# Side-chain requirements of a minibinder against a DUF504 domain-containing protein

The target, a DUF504 domain-containing protein from Euryarchaeota, has the sequence: MIRMSFFRSKRPRDILNEIKWRGYPMHECTVHYLHRGAPGNTRTVRGSAIARLGHSFFEIEDGVSIPYHRIRMIEYRDEVVYRKNHGSGRSA

The starting minibinder, of 87 residues, has the sequence: GLSEKTIEKIKELIKRRFEEFVKKNNLDFEFEFIEVKEFKDDQGDPFYVFYVYFNKKGKREKMEVSLDEELLGIEEIIEYELEDLTQ

This is the structural model for those sequences.
């Protein structure tokens, strides 16, 4: 199990907002999201590259939005604090 | 992008799941309507946000369901957003 006790939230939107609201350094946050064509179909951005946290998506730059449900993993200070459930094989 | 017909079918699915959730949890929510907006990702591909409006104790509230055009994981996404309404 990843270290979920550091953050109260289990959803990527809520984890990212908690980091922001607590005043934690966003540049120590790393977001891995689904991105076709990249190695493993995953792209990585630092939290500092997030321009805005919307309700259903985050913005990297003007007009470029990534929905939260594409997030595969979030790291904070090199520890995994969110990992998308790969588990059942029934829905994915 | 998603066709108009597919969008309407998704709205029907979301409404059905919303109303089932309300009944199961004995909630005093009344479904009103759904609006859809298209957004572009970092590759220029579309994703969609379904804005689900409902009445809660006389006040209009909103739930959002974001979906890729492949619709992968649609039911899990809907369930997560419904569960969030009771948190």
């Amino acid at each position: 199990m990843i270290r979920m006790s550091f953050f109260r939230s289990k959803r990527p939107r809520d984890i990212l907002n908690e980091i922001k609201w607590r005043g934690y350094p966003m540049h120590e946050c790393t977001v891995h999201y689904l991105h076709r064509g990249a190695p493993g179909n995953t792209r990585t951005v630092r939290g500092s590259a997030i321009a805005r946290l919307g309700h259903s998506f985050f913005e990297i730059e003007d007009g470029v939005s990534i929905p939260y449900h594409r997030i595969r993993m979030i790291e904070y200070r090199d520890e995994v604090v969110y990992r998308k459930n790969h588990g059942s094989g029934r829905s994915a | 992008g998603l066709s108009e017909k597919t969008i309407e079918k998704i709205k029907e699915l979301i409404k059905r799941r919303f109303e089932e959730f309300v009944k199961k949890n004995n909630l005093d929510f009344e479904f009103e309507f759904i609006e859809v907006k298209e957004f572009k990702d970092d590759q220029g591909d579309p994703f969609y946000v379904f804005y689900v409006y409902f009445n809660k104790k006389g006040k209009r509230e909103k739930m959002e369901v974001s979906l890729d055009e492949e619709l992968l994981g649609i039911e899990e996404i809907i369930e997560y957003e419904l569960e969030d309404l009771t948190q």

The site centres on a target strand carrying S65, which forms a backbone hydrogen bond with the binder's first strand. Beside it, target F57 and P67 offer a nonpolar surface. Around these lie target arginines (R11, R13, R36, R43, R70) and histidines (H35, H55, H69), faced by a largely acidic binder surface.

All structures and outcomes described here come from computation, not measurement. Each mutant is built on and compared with the reference, the best design so far, and its edits are carried forward only if it becomes the new reference.

## The binder's sheet and its flanks

The mutant D45E/P46S is predicted to bind worse than the starting design. In the binder's second strand, D45 forms a salt bridge with target R36, and P46 grazes target R70. The mutant cannot be placed reliably, so its contacts are unknown. A longer acid or the loss of proline's rigidity might unsettle this stretch.

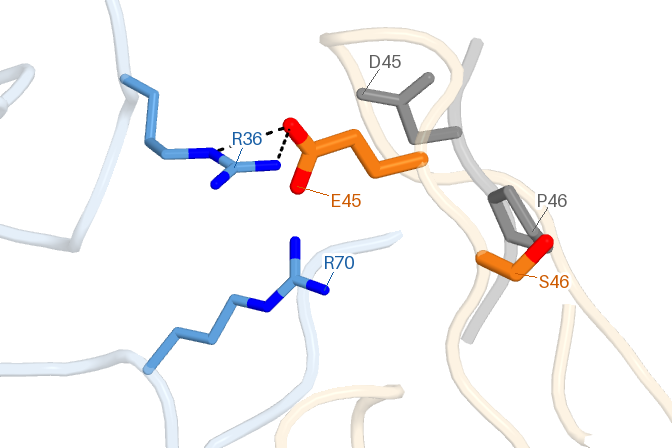
D45E and P46S beside target R36 and R70, with old side chains in gray, new ones in orange and target residues in blue. Here and below, any dashes link polar atoms that lie close in one sampled model; the description keeps to bonds found in a majority of the models.

K40H with D68A is disfavored by the calculation. Binder K40 bonds to target S65 through its backbone, which histidine could also do. In contrast, alanine cannot replace the salt bridge between binder loop residue D68 and target R70. That loss is a plausible cost, but there is no dependable model of the complex to confirm it.

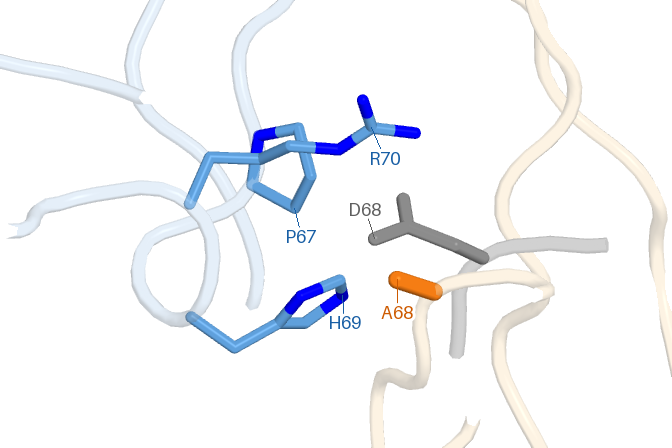
D68A beside target P67, H69 and R70.

K40R with Y80E is predicted to be advantageous, and this mutant becomes the reference. Both edited positions actually lose contact: R40 only brushes target S65, and E80, in the second helix, gives up the tyrosine's hold on target R11. Elsewhere, binder P46 and E81 gain hydrogen bonds to target R70 and H55 respectively, while binder E70 and I77 disengage. Added negative charge may suit the basic site, but the contacts do not clearly explain the gain.

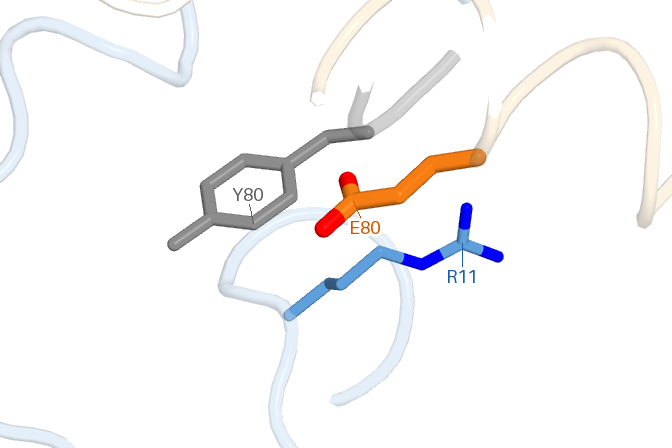
Y80E beside target R11.

Combining F47W with D68E is computed to be unfavorable. In the second strand, tryptophan keeps the phenylalanine's contact with target F57 and P67 but exchanges target S65 for S56. Binder E68 still pairs with target R70, although the hydrogen bond to target H69 disappears. Binder F39, P46 and V49 also lose contacts, suggesting that one or both larger side chains disturb their neighbours.

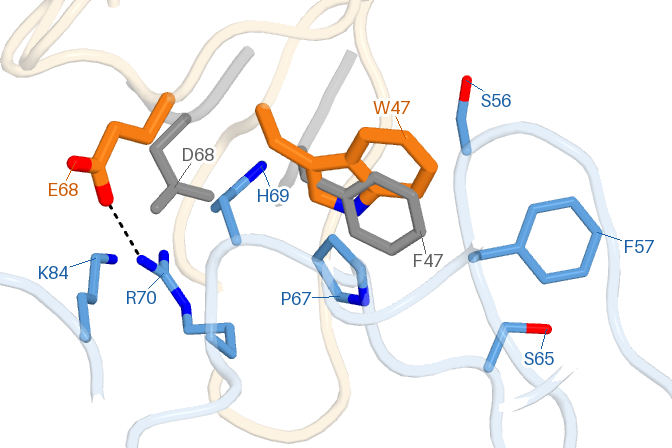
F47W and D68E among target S56, F57, S65, P67, H69 and R70.

The mutant K24E/F47W/S66A is predicted to bind better and replaces the reference. Here W47 lies against target F57, S65 and P67 and adds a hydrogen bond to the S65 backbone, which a phenylalanine ring cannot donate. In the third strand, the backbone of A66 bonds to target H69, while position 24 in the first helix makes no lasting contact. Binder R40, E70 and I77 regain contacts as D45, P46 and V49 lose theirs. Tryptophan is thus compatible with an improvement, though its own share is not isolated.

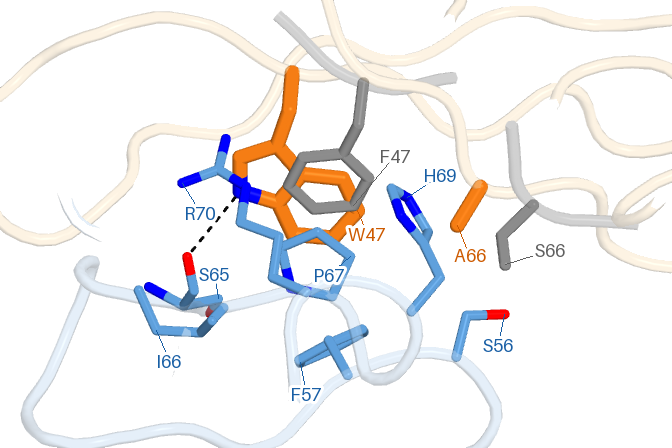
F47W and S66A with target F57, S65, P67 and H69.

## The third strand and the acidic loops

E64D with A66M is predicted to be severely damaging. In the reference, binder E64 rests against target H55 and hydrogen-bonds to target S56, while the A66 backbone lies close to target H69. No trustworthy arrangement emerges for the mutant. Aspartate may fall short of its partner, and methionine may be too large for so close an approach.

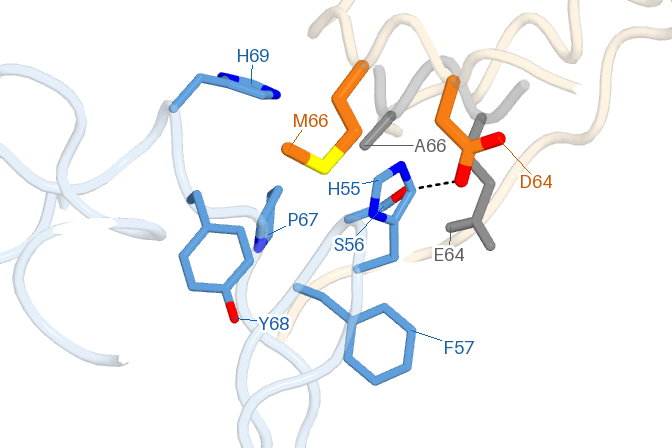
E64D and A66M near target H55, S56, P67 and H69.

The calculation disfavors E70A with E80A. Alanine at binder loop position 70 removes the salt bridge to target R36, which pairs with binder D45 instead, and A80 gains a backbone hydrogen bond to target R11. These replacements apparently do not compensate for removing acids from a surface that faces arginines.

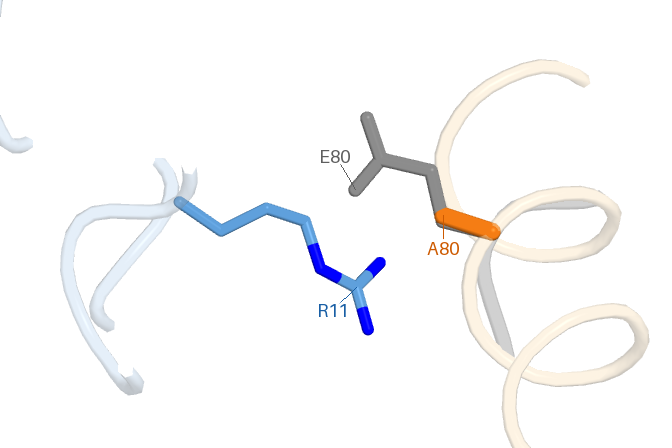
E80A beside target R11.

The mutant D42N/I77Y is predicted to bind far worse. D42, in the loop after the binder's first strand, hydrogen-bonds to target Y33 and H35 and forms a salt bridge with target R43. Neutral asparagine keeps none of these and merely touches target V64, while binder F39, R40 and E70 also lose contacts. Since Y77 still meets target H69 as isoleucine does, the loop edit is the likelier cause.

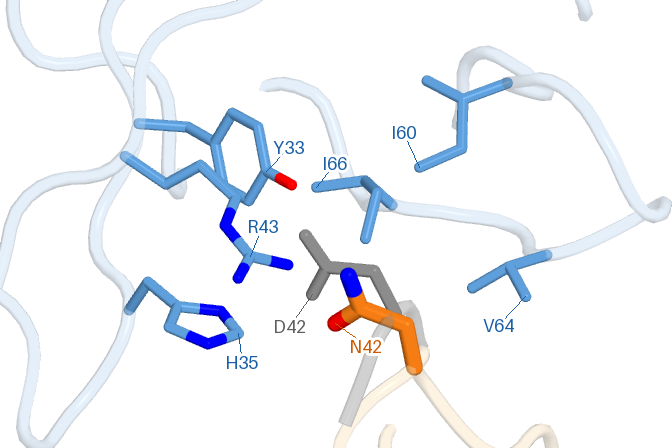
D42N among target Y33, H35, R43 and V64.

E64F with E70I is computed to be strongly unfavorable. Both edits replace a binder acid with a hydrophobic side chain, unable to reproduce the hydrogen bond of E64 to target S56 or the salt bridge of E70 to target R36. The mutant's placement is uncertain, so this explanation rests on the reference alone.

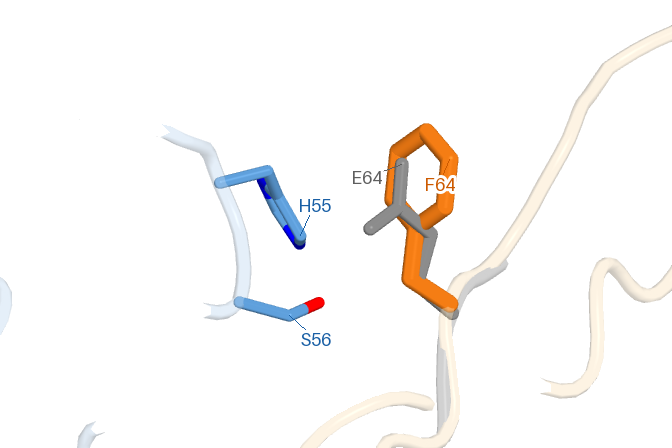
E64F near target H55 and S56, with the mutant laid onto the reference pose.

Together, D41A, A66K and D68E are heavily disfavored. Binder D41 and D68 both pair with target R70 in the reference, and the edits remove one acid and lengthen the other. They also put a long, positive side chain where binder A66 approaches target H69. Any of these changes could explain why no convincing complex is found.

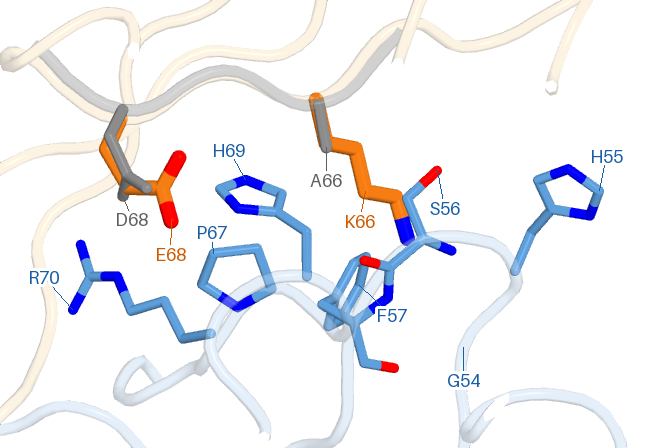
D68E and A66K near target S56, H69 and R70, with the mutant superimposed on the reference pose.

## The first strand and the surface around target F57

R40Q with D41E is predicted to be very damaging. Binder E41 retains the salt bridge to target R70, but the binder shifts, Q40 loses the backbone bond to target S65, and D42 loses its hydrogen bonds to target Y33 and H35. New contacts from binder D45 and W47 do not make up for this. Preserving the acid's charge appears insufficient when the strand moves.

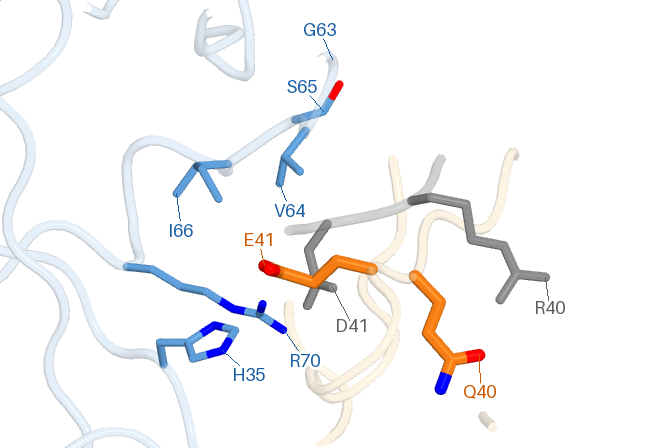
R40Q and D41E with target V64, S65 and R70.

Much worse binding is predicted for D42N/A66G/E70K. Binder N42 again trades a polar network for contact with target V64, G66 loses the backbone bond to target H69, and K70 puts a like charge in place of the partner of target R36. The binder shifts, and its D45 pairs with target R36 and R70 while first-strand contacts fall away. The cost cannot be assigned to one edit.

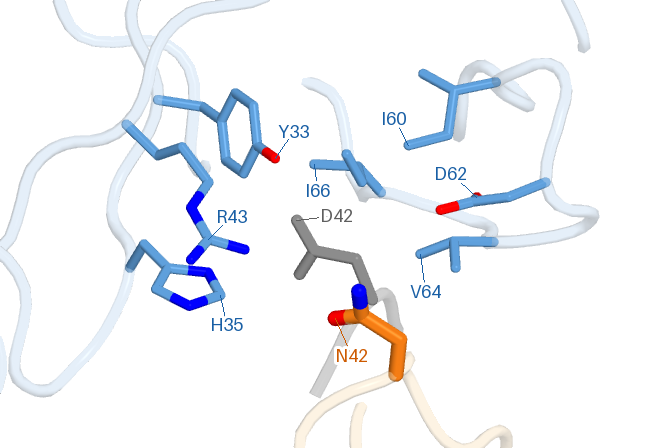
D42N with target Y33, H35, R43, V64 and I66.

The calculation strongly disfavors F39E with A66I. Binder F39 normally leans on target F57, an aromatic surface poorly suited to glutamate. Branched isoleucine may also crowd the approach of binder position 66 to target H69. Both readings are tentative because the mutant has no well-defined binding mode.

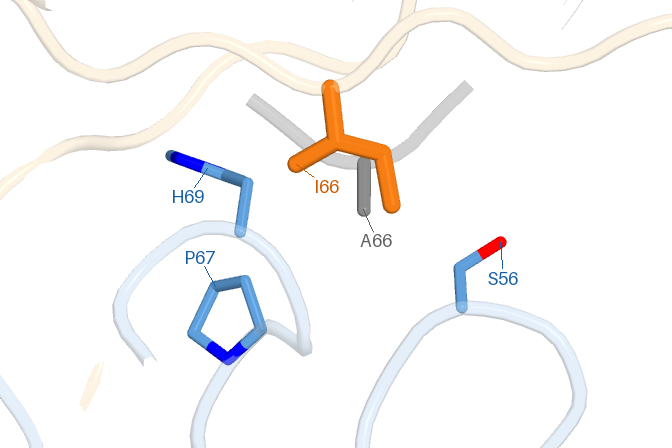
A66I near target S56, P67 and H69.

I10V with V49I is computed to be favorable, and both edits enter the reference. In the second strand, V49 has no persistent contact, whereas isoleucine, larger by a carbon, reaches target F57. Position 10 in the first helix makes no stable contact in either form, and binder D68 loses its hydrogen bond to target H69. Fuller nonpolar packing is the likely benefit, although an effect of V10 within the binder cannot be excluded.

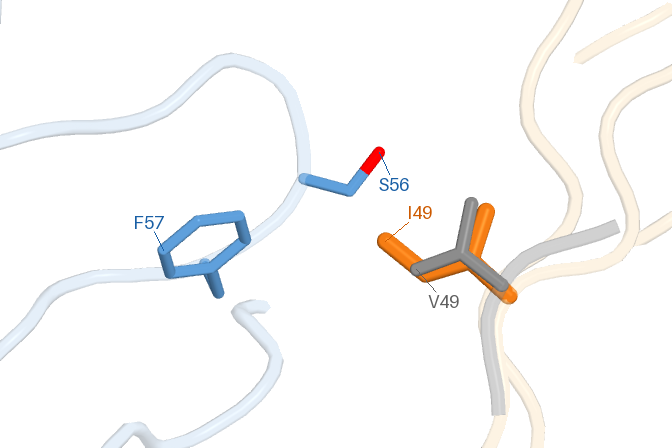
V49I beside target S56 and F57.

## The loops facing target H35, R36 and R70

The mutant D68E/L72E is predicted to bind worse. Binder E68 keeps the salt bridge to target R70 and adds a hydrogen bond to target H69, while loop position 72 has no regular partner before or after. The contacts do not account for this result, which cautions against assuming that more acid always helps.

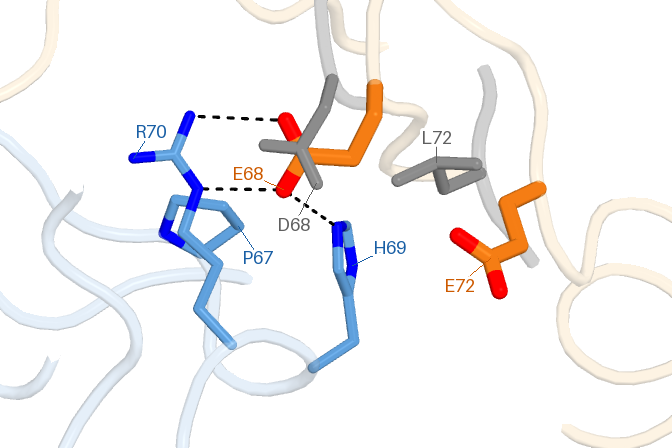
D68E and L72E with target P67, H69 and R70.

Q43Y with E64H is computed to be highly unfavorable. Tyrosine spreads over target H35, R36 and G37 but lacks the glutamine's hydrogen bond to the R36 backbone. Binder H64 preserves the contacts with target H55 and S56, though not the negative charge. Losses at binder F39, R40 and D42 suggest that the new rings are accommodated at the expense of the first strand and its loop.

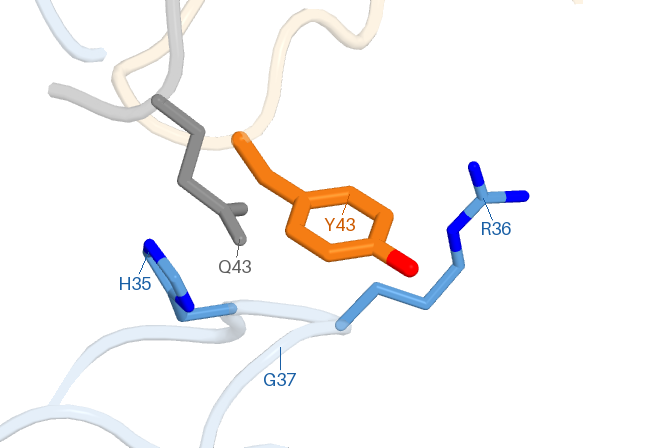
Q43Y against target H35, R36 and G37.

D42Y with D68Q is predicted to be tolerated, with no clear change, so the reference stands. Binder Y42 gives up the salt bridge to target R43 but lies across target Y33, L34, V64, I66, P67 and R70, and hydrogen-bonds to the L34 backbone. Binder Q68 holds target R70 by a hydrogen bond in place of a salt bridge. The binder shifts and loses first-strand contacts, which the broad aromatic packing may offset.

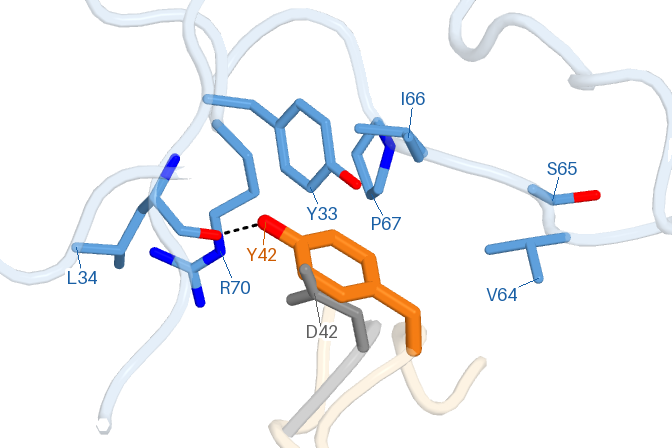
D42Y among target Y33, L34, V64, I66, P67 and R70, with the old binder laid onto the new pose.

The mutant W47F/D68L/E70N is strongly disfavored by the calculation. Phenylalanine covers the same target residues as tryptophan but cannot bond to the backbone of target S65. Binder L68 and N70 forfeit the salt bridges to target R70 and R36 respectively, and binder R40 and D41 also lose contacts. The combined loss of polar interactions probably outweighs the packing that remains.

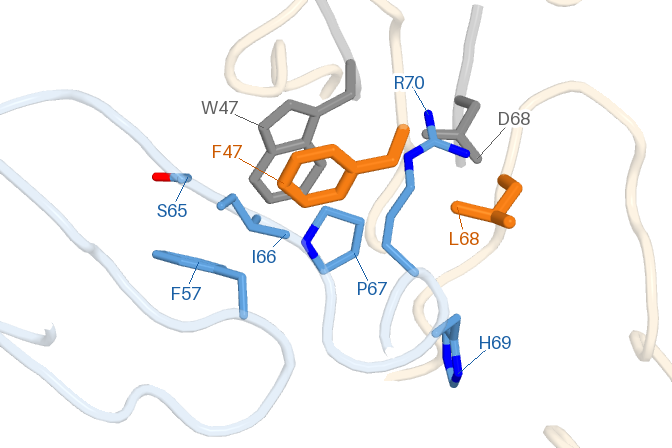
W47F and D68L with target F57, S65, P67, H69 and R70.

## The interface as a whole

The best design carries I10V, K24E, K40R, F47W, V49I, S66A and Y80E. It is predicted to bind far better than the starting design, and its interface is modelled with confidence.

Its sequence is: GLSEKTIEKVKELIKRRFEEFVKENNLDFEFEFIEVKEFRDDQGDPWYIFYVYFNKKGKREKMEVALDEELLGIEEIIEEELEDLTQ

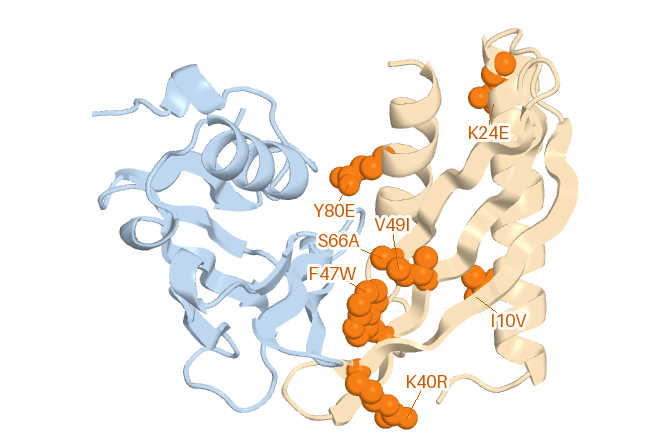
The whole final complex, with the target in pale blue, the binder in pale orange and side chains that differ from the start as orange spheres.

Because every mutant combines edits, preferences at single positions are inferences. At the centre, the predictions favor hydrophobic cover for target F57 from binder F39, W47 and I49, with the tryptophan also bonding to the backbone of target S65. They favor keeping the backbone bonds from binder positions 40 and 66 to target S65 and H69. Alanine suits position 66, whereas every mutant with methionine, lysine, isoleucine or glycine there fares much worse.

Around this centre, the predictions favor well-placed polar groups: binder D41 and D68 at target R70, D42 at target Y33 and R43, Q43 and E70 at target R36, and E64 at target H55 and S56. In the binder's second helix, the unedited E81 and D84 pair with target R13, and D84 also with target R11.

The calculations argue against replacing binder E64 or E70, lengthening the aspartates at 41, 45 or 68, and placing asparagine at 42. Tyrosine at 42 with glutamine at 68 offers a comparable alternative in a shifted pose. Otherwise, the predicted preference is for a closely fitted nonpolar centre bordered by acids whose lengths match their partners on the target.